Q: The target is the bacterial UPF0310 protein MIM_c26540, and the binder is a 67-residue miniprotein.

Target: MTKYWCGVVSKEHILRGVAGGFCQVCHGKRAPLARMAPGDGIVFYSPVTKFQSKDKCQKFTAIGTIVGDTPYQFEMTPDFIPFRRDVQYYDGVIDAPIHPMLNQLSFTAGITSWGYPFRRGHFEITRADFLLIAQAMLPDSWRDACAEIPVGTDC

Starting binder: SVNEAELTPFQRDEYRLLALFLAVVREGDRDALAQLSPDQQARALYARENHPDASSMELYAILFGEQ

Folding the sequences together gives this model.
Amino acid sequence: MTKYWCGVVSKEHILRGVAGGFCQVCHGKRAPLARMAPGDGIVFYSPVTKFQSKDKCQKFTAIGTIVGDTPYQFEMTPDFIPFRRDVQYYDGVIDAPIHPMLNQLSFTAGITSWGYPFRRGHFEITRADFLLIAQAMLPDSWRDACAEIPVGTDC
Amino acid sequence: SVNEAELTPFQRDEYRLLALFLAVVREGDRDALAQLSPDQQARALYARENHPDASSMELYAILFGEQ
């Protein structure tokens, strides 16, 4: 059964992942990546734009599909060998502000401190939540993106 | 050690930037500092002053914006 995921990362860091066709979450840990399977959907929420910036982003900034069978390591240095997983990112996306969706997303609806769920760093979301975010991020190409989203598409 | 012949152009850039960053933070390498962008230079000098014993993982996070 296809699963859908949300990762939490600064915009500048996820844009490097988009450029490289991969994701790295939770400081390069294997376990979050190993829970995902090929064909799973993933979206990234960025609370801030870059390192130590007070410049809030508060937008979904990347969206794609998990590819490849297992996590792999990339040796940055002998003492830092983070796990990564390849992602086929959707092209033509726009950043989607979270605020218009707060009462529609199941993991933020009815929560006064709506930022709290994102402290998990990487967590499973419903297909309905994923599709809502995807529709906001792909307004001109939603029909084509719907054809690529696996299983039971409601578009 | 890293086999540079097997790296994509993107991976080579990541490897090079982190190596330069570590050289500035840990060794005070002025030639490495000069090869970083102004934003990366500011991060390297910040880390050298405030996080002199930071791990490679922590320095990666400072350089590439992972919080």

How does the binder sit?

A: Mainly through its first and fourth helices. Binder Phe10 lies against target Arg16, Ala19, Gly20 and Phe22, while binder Leu18, Met57 and Tyr60 meet the region around target Met76 and Phe80. Salt bridges include binder Glu14 to target Arg84 and binder Arg43 to target Glu12. All structures and outcomes here come from computation, with no experimental measurement.

Q: The first candidate combines R43K and S56V. Besides its salt bridge, Arg43 touches target Phe51; Ser56 touches target Thr77 and hydrogen-bonds to Asp79. What happens?

A: It is predicted to bind worse, and no reliable pose emerges. Valine cannot keep serine's hydrogen bond, and lysine has a different reach from arginine, but either substitution could be responsible.

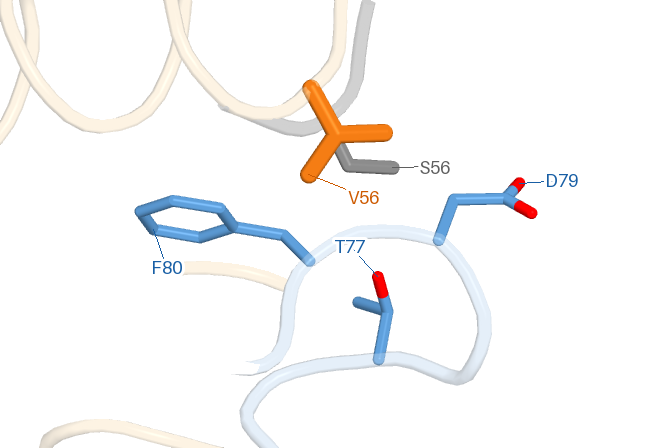
S56V near target Thr77, Asp79 and Phe80, with the old side chain gray, the new one orange and target residues blue. Only one of the repeated predictions is pictured each time, with dashes for its possible hydrogen bonds; a bond that most other predictions lack is treated as absent in the text.

Q: What about M57R, in the fourth helix, where methionine rests against target His27 and Phe80?

A: Predicted binding is essentially unchanged, so the starting design stays. Arginine loses His27 but keeps Phe80, perhaps because its flexible stem can stand in for methionine.

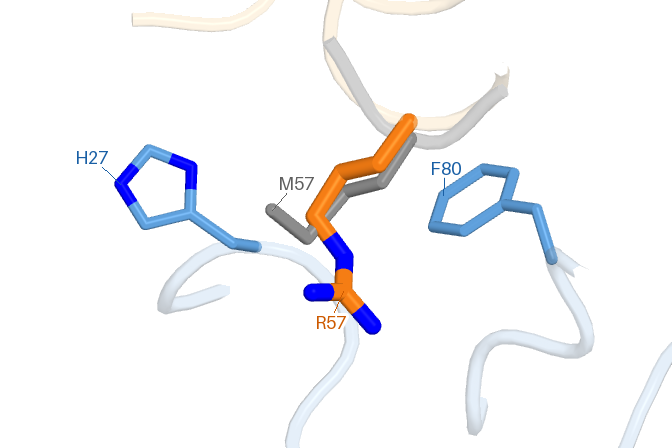
M57R beside target His27 and Phe80.

Q: And F10W with Q11L? Phe10 covers the target patch from Arg16 to Phe22, and Gln11 touches target Phe74.

A: The pair gives a predicted loss, with the binder's placement uncertain. Tryptophan may be too bulky for that patch, though leucine's effect cannot be separated out.

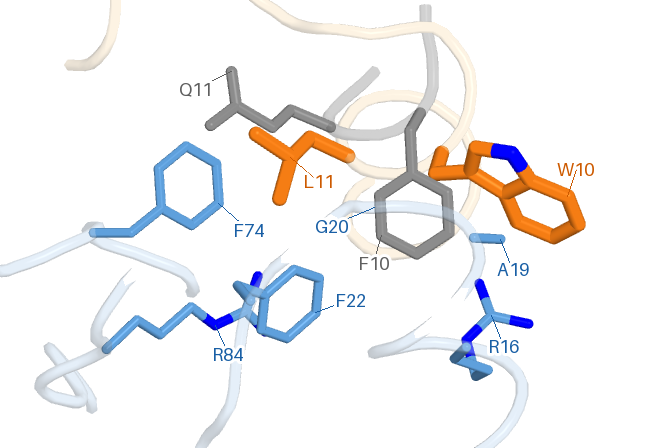
F10W and Q11L among target Arg16, Ala19, Gly20, Phe22, Phe74 and Arg84.

Q: Next come S56H and I62V. Ser56 sits by target Thr77 and Asp79, and Ile62 only grazes target Phe51.

A: This candidate is predicted to bind better and becomes the current lead. His56 touches both of serine's partners and hydrogen-bonds to Thr77, while Val62 makes no consistent contact. Elsewhere, binder Tyr15 meets target Phe74, Glu75 and Met76, binder Asp39 no longer sits near the like-charged target Glu12, and binder Tyr60 loses target His13. The binder seems to settle differently, and neither substitution can take sole credit.

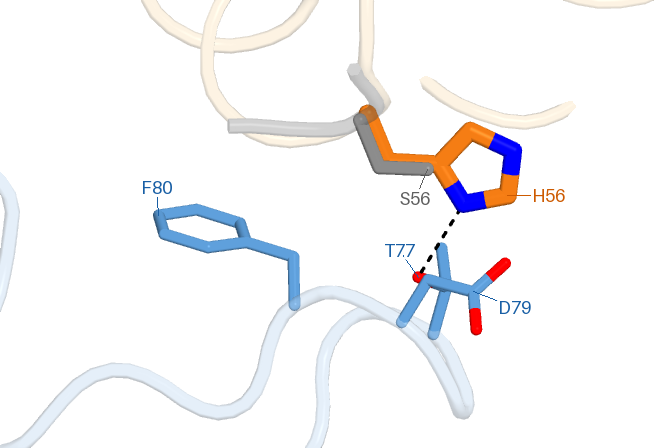
S56H beside target Thr77, Asp79 and Phe80.

Q: In the binder's tail, Glu66 touches target His13 and hydrogen-bonds to the backbone of His27. What does E66P do?

A: It brings a predicted gain and is carried forward. Pro66 lies against target Ser10 and Phe51, hydrogen-bonding to Ser10 through its backbone. Binder Tyr46 gains a hydrogen bond to target Gln52 and Tyr60 regains its bond to His13, although binder Gln67 leaves Phe51. Proline restricts the backbone, which may hold the tail in a shape that fits.

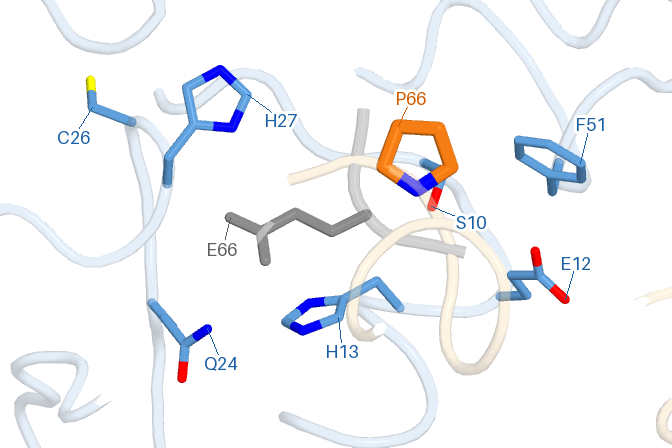
E66P with target Ser10, Glu12, His13, Gln24, Cys26, His27 and Phe51.

Q: In the current lead, Arg43 in the third helix pairs with target Glu12 but also lies near the positive Lys50. How does R43E fare?

A: It is predicted to bind far worse, with no dependable pose. Glutamate might suit Lys50, but it replaces attraction to Glu12 with repulsion, which probably matters more.

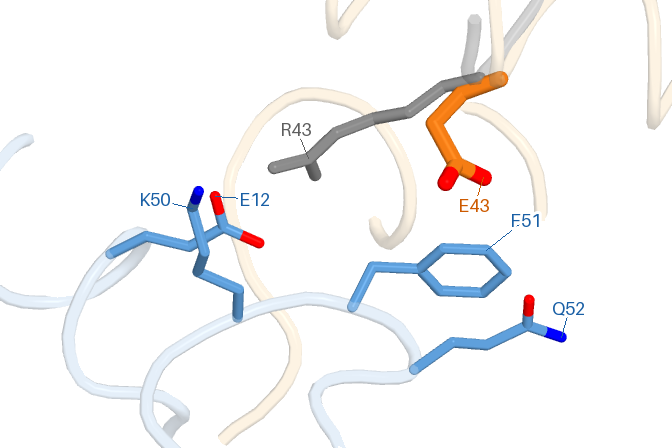
R43E laid onto the earlier pose, near target Glu12, Lys50, Phe51 and Gln52.

Q: Leu7, in the loop before the first helix, leans on target Phe74. What comes of L7S?

A: A large predicted loss, and the complex cannot be modelled with confidence. Small, polar serine presumably gives up nonpolar packing, whether against Phe74 or within the binder.

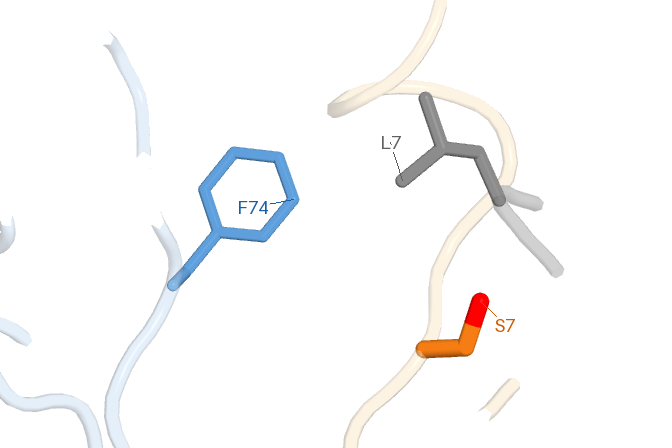
L7S laid onto the earlier pose, beside target Phe74.

Q: What about Y60Q? Tyr60 hydrogen-bonds to target His13, Gln24 and Arg84, and also lies against Met76 and Phe80.

A: This is predicted to bind much worse. Gln60 retains only Phe80. Binder Met57 picks up target Asp79 and binder Phe64 picks up Met76, but binder Leu18 loses Met76, and the hydrogen bonds from binder Ser1 to target Glu75 and from Tyr46 to Gln52 disappear. Glutamine apparently cannot replace a ring that fills space while positioning a hydroxyl among polar partners.

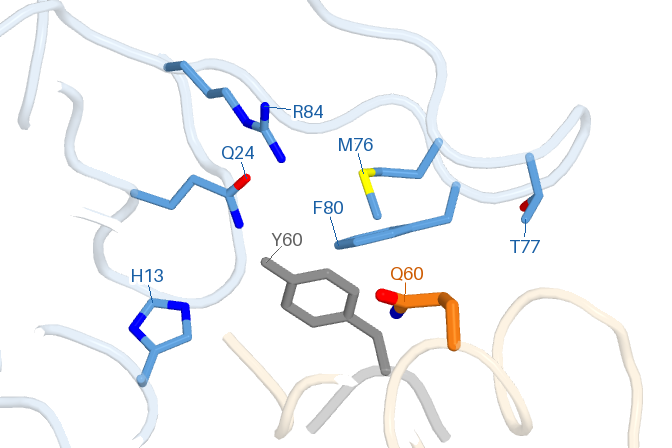
Y60Q among target His13, Gln24, Met76, Thr77, Phe80 and Arg84.

Q: Now A61V with P66V. Ala61 just brushes target Phe51, while Pro66 holds Ser10 and Phe51.

A: Together they give a predicted loss. Val61 does reach Phe51, but Val66 leaves Ser10 and only skims target His13, Gln24 and Phe51. Binder Gln67 bonds to Ser10 and His13, and Glu14 pairs with target Arg16, yet Tyr46 loses Gln52 and Ser1 loses Glu75. A looser tail could explain it, though Val61 may contribute.

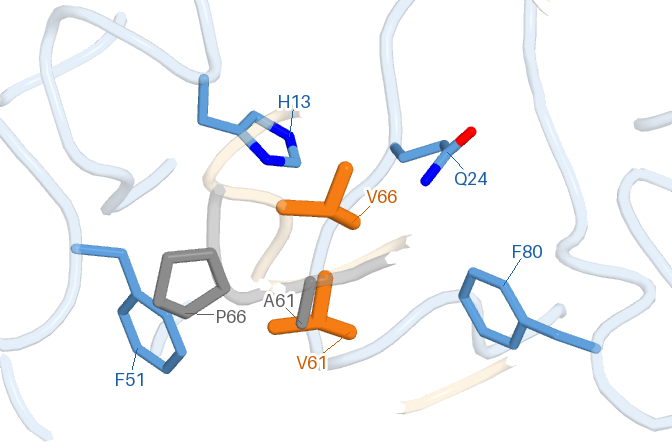
P66V and A61V, with the old binder laid onto the new pose, near target His13, Gln24, Phe51 and Phe80.

Q: What if R43Y replaces the arginine between target Glu12 and Lys50?

A: The predicted loss is large, and no clear placement is found. Tyrosine removes the like charge near Lys50 but cannot form the salt bridge. As with glutamate, losing the pairing with Glu12 is the likely cost.

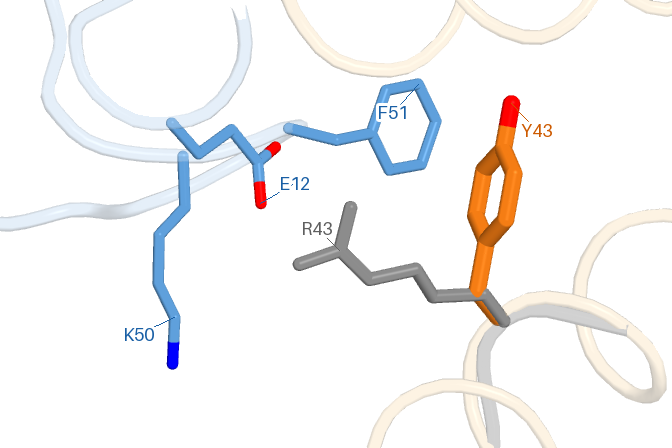
R43Y laid onto the earlier pose, near target Glu12, Lys50 and Phe51.

Q: And L22V with V62E? Leu22, in the first helix, hardly reaches target Thr77, while Val62 now rests on target Phe51.

A: That candidate is predicted to bind far worse and has no trustworthy pose. A charge may sit badly against Phe51, or valine may weaken the first helix; the pairing leaves this open.

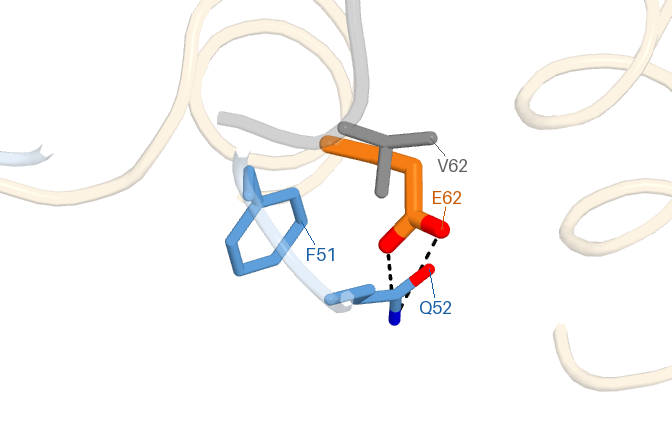
V62E near target Phe51 and Gln52.

Q: Met57 still touches target His27 and Phe80. How does M57L do?

A: Although similarly nonpolar, leucine gives a large predicted loss, with the pose unresolved. Its shorter, branched side chain may not fit where methionine, and earlier arginine, can extend.

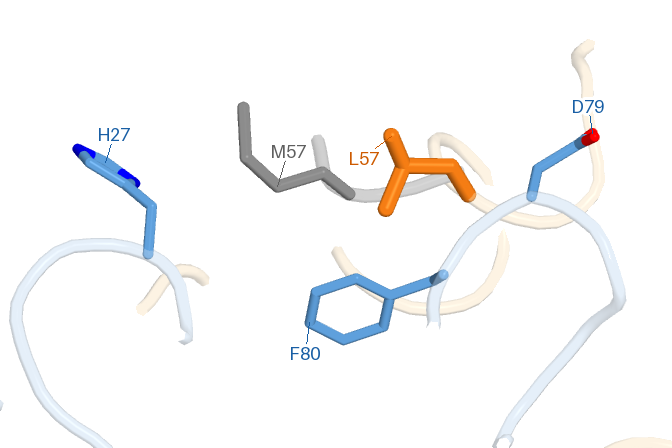
M57L near target His27, Asp79 and Phe80.

Q: And M57F, facing those same target rings?

A: It too is predicted to bind much worse, without a convincing pose. Taken together, the substitutions here suggest that a long, flexible chain matters more than hydrophobicity alone.

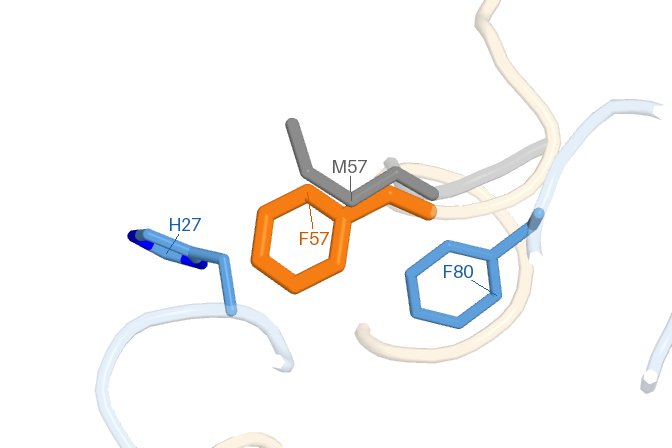
M57F laid onto the earlier pose, beside target His27 and Phe80.

Q: Tyr15, in the first helix, now makes only glancing contact with target Glu75 and Met76. What does Y15R do?

A: It is predicted to bind far better and becomes the current lead. Arg15 lies against target Phe74 and Met76 and hydrogen-bonds to the backbone of Glu75 and Met76. Arginine seems suited to this loop, with a stem for packing and a tip that donates to backbone carbonyls. The gain comes even though Ser1 loses Glu75 and Leu7 loses Phe74, so that contact may not fully explain the L7S result.

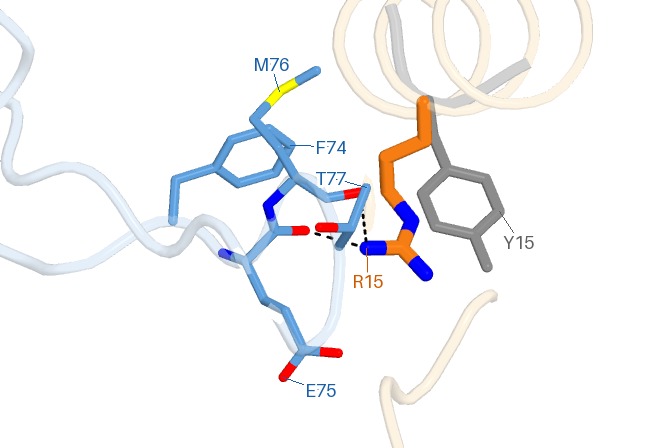
Y15R along target Phe74, Glu75, Met76 and Thr77.

Q: His56 hydrogen-bonds to target Thr77 and touches Asp79. What about H56R?

A: The result is a predicted loss. Arg56 touches both residues and adds a salt bridge to Asp79, but the hydrogen bond to Thr77 is gone. The new charge pair may not make up for histidine's compact fit.

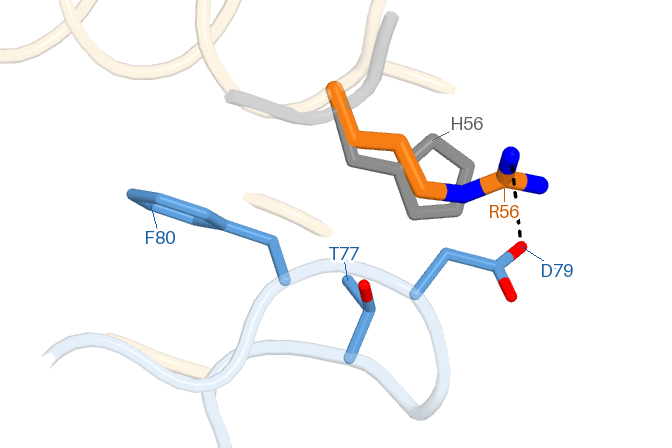
H56R beside target Thr77, Asp79 and Phe80.

Q: Glu14, in the first helix, touches target Met76 and pairs with Arg84. How does E14L fare?

A: It is predicted to bind far worse, and its position on the target becomes uncertain. Leucine could suit Met76, but it probably leaves Arg84 without a charge partner.

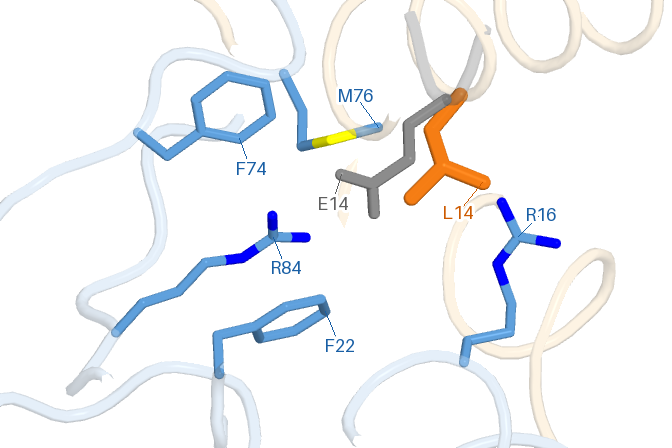
E14L laid onto the earlier pose, among target Arg16, Phe22, Phe74, Met76 and Arg84.

Q: Which design is best overall?

A: The one carrying Y15R, S56H, I62V and E66P. It is predicted to bind far better than the starting design, with a confidently modelled interface.

Final binder: SVNEAELTPFQRDERRLLALFLAVVREGDRDALAQLSPDQQARALYARENHPDASHMELYAVLFGPQ

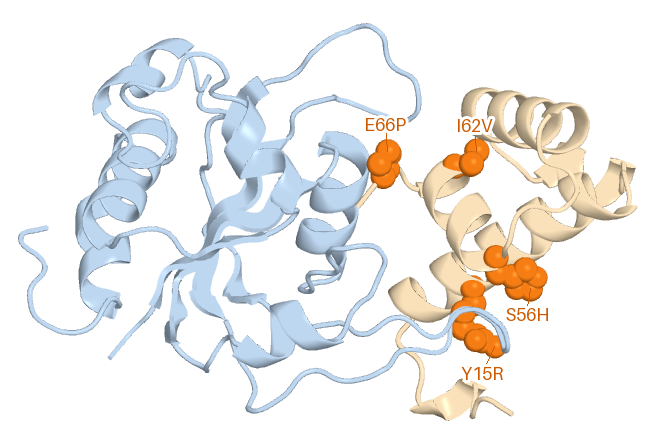
The whole final complex, with the target pale blue, the binder pale orange and the changed side chains as orange spheres.

Q: What does this target want from a binder?

A: The predictions favor an extensive grip on the target loop from Phe74 to Phe80. That means arginine at binder position 15 to reach its backbone, a long, flexible side chain at 57 against Phe80, and histidine over arginine at 56 beside Thr77. Binder Tyr60 ties this region to target His13, Gln24 and Arg84. They also favor a negative charge at binder position 14 for target Arg84, arginine at 43 for target Glu12, proline at 66 against target Ser10, and leucine over serine at 7. Binder Phe10 on target Phe22 and a nonpolar residue at 62 by target Phe51 look worth keeping, though both were changed only in paired substitutions.

The changes to avoid, by these predictions, are breaking either of those salt bridges, replacing Tyr60 with glutamine, and putting leucine or phenylalanine at 57. An added salt bridge or hydrophobic contact does not by itself ensure a predicted gain.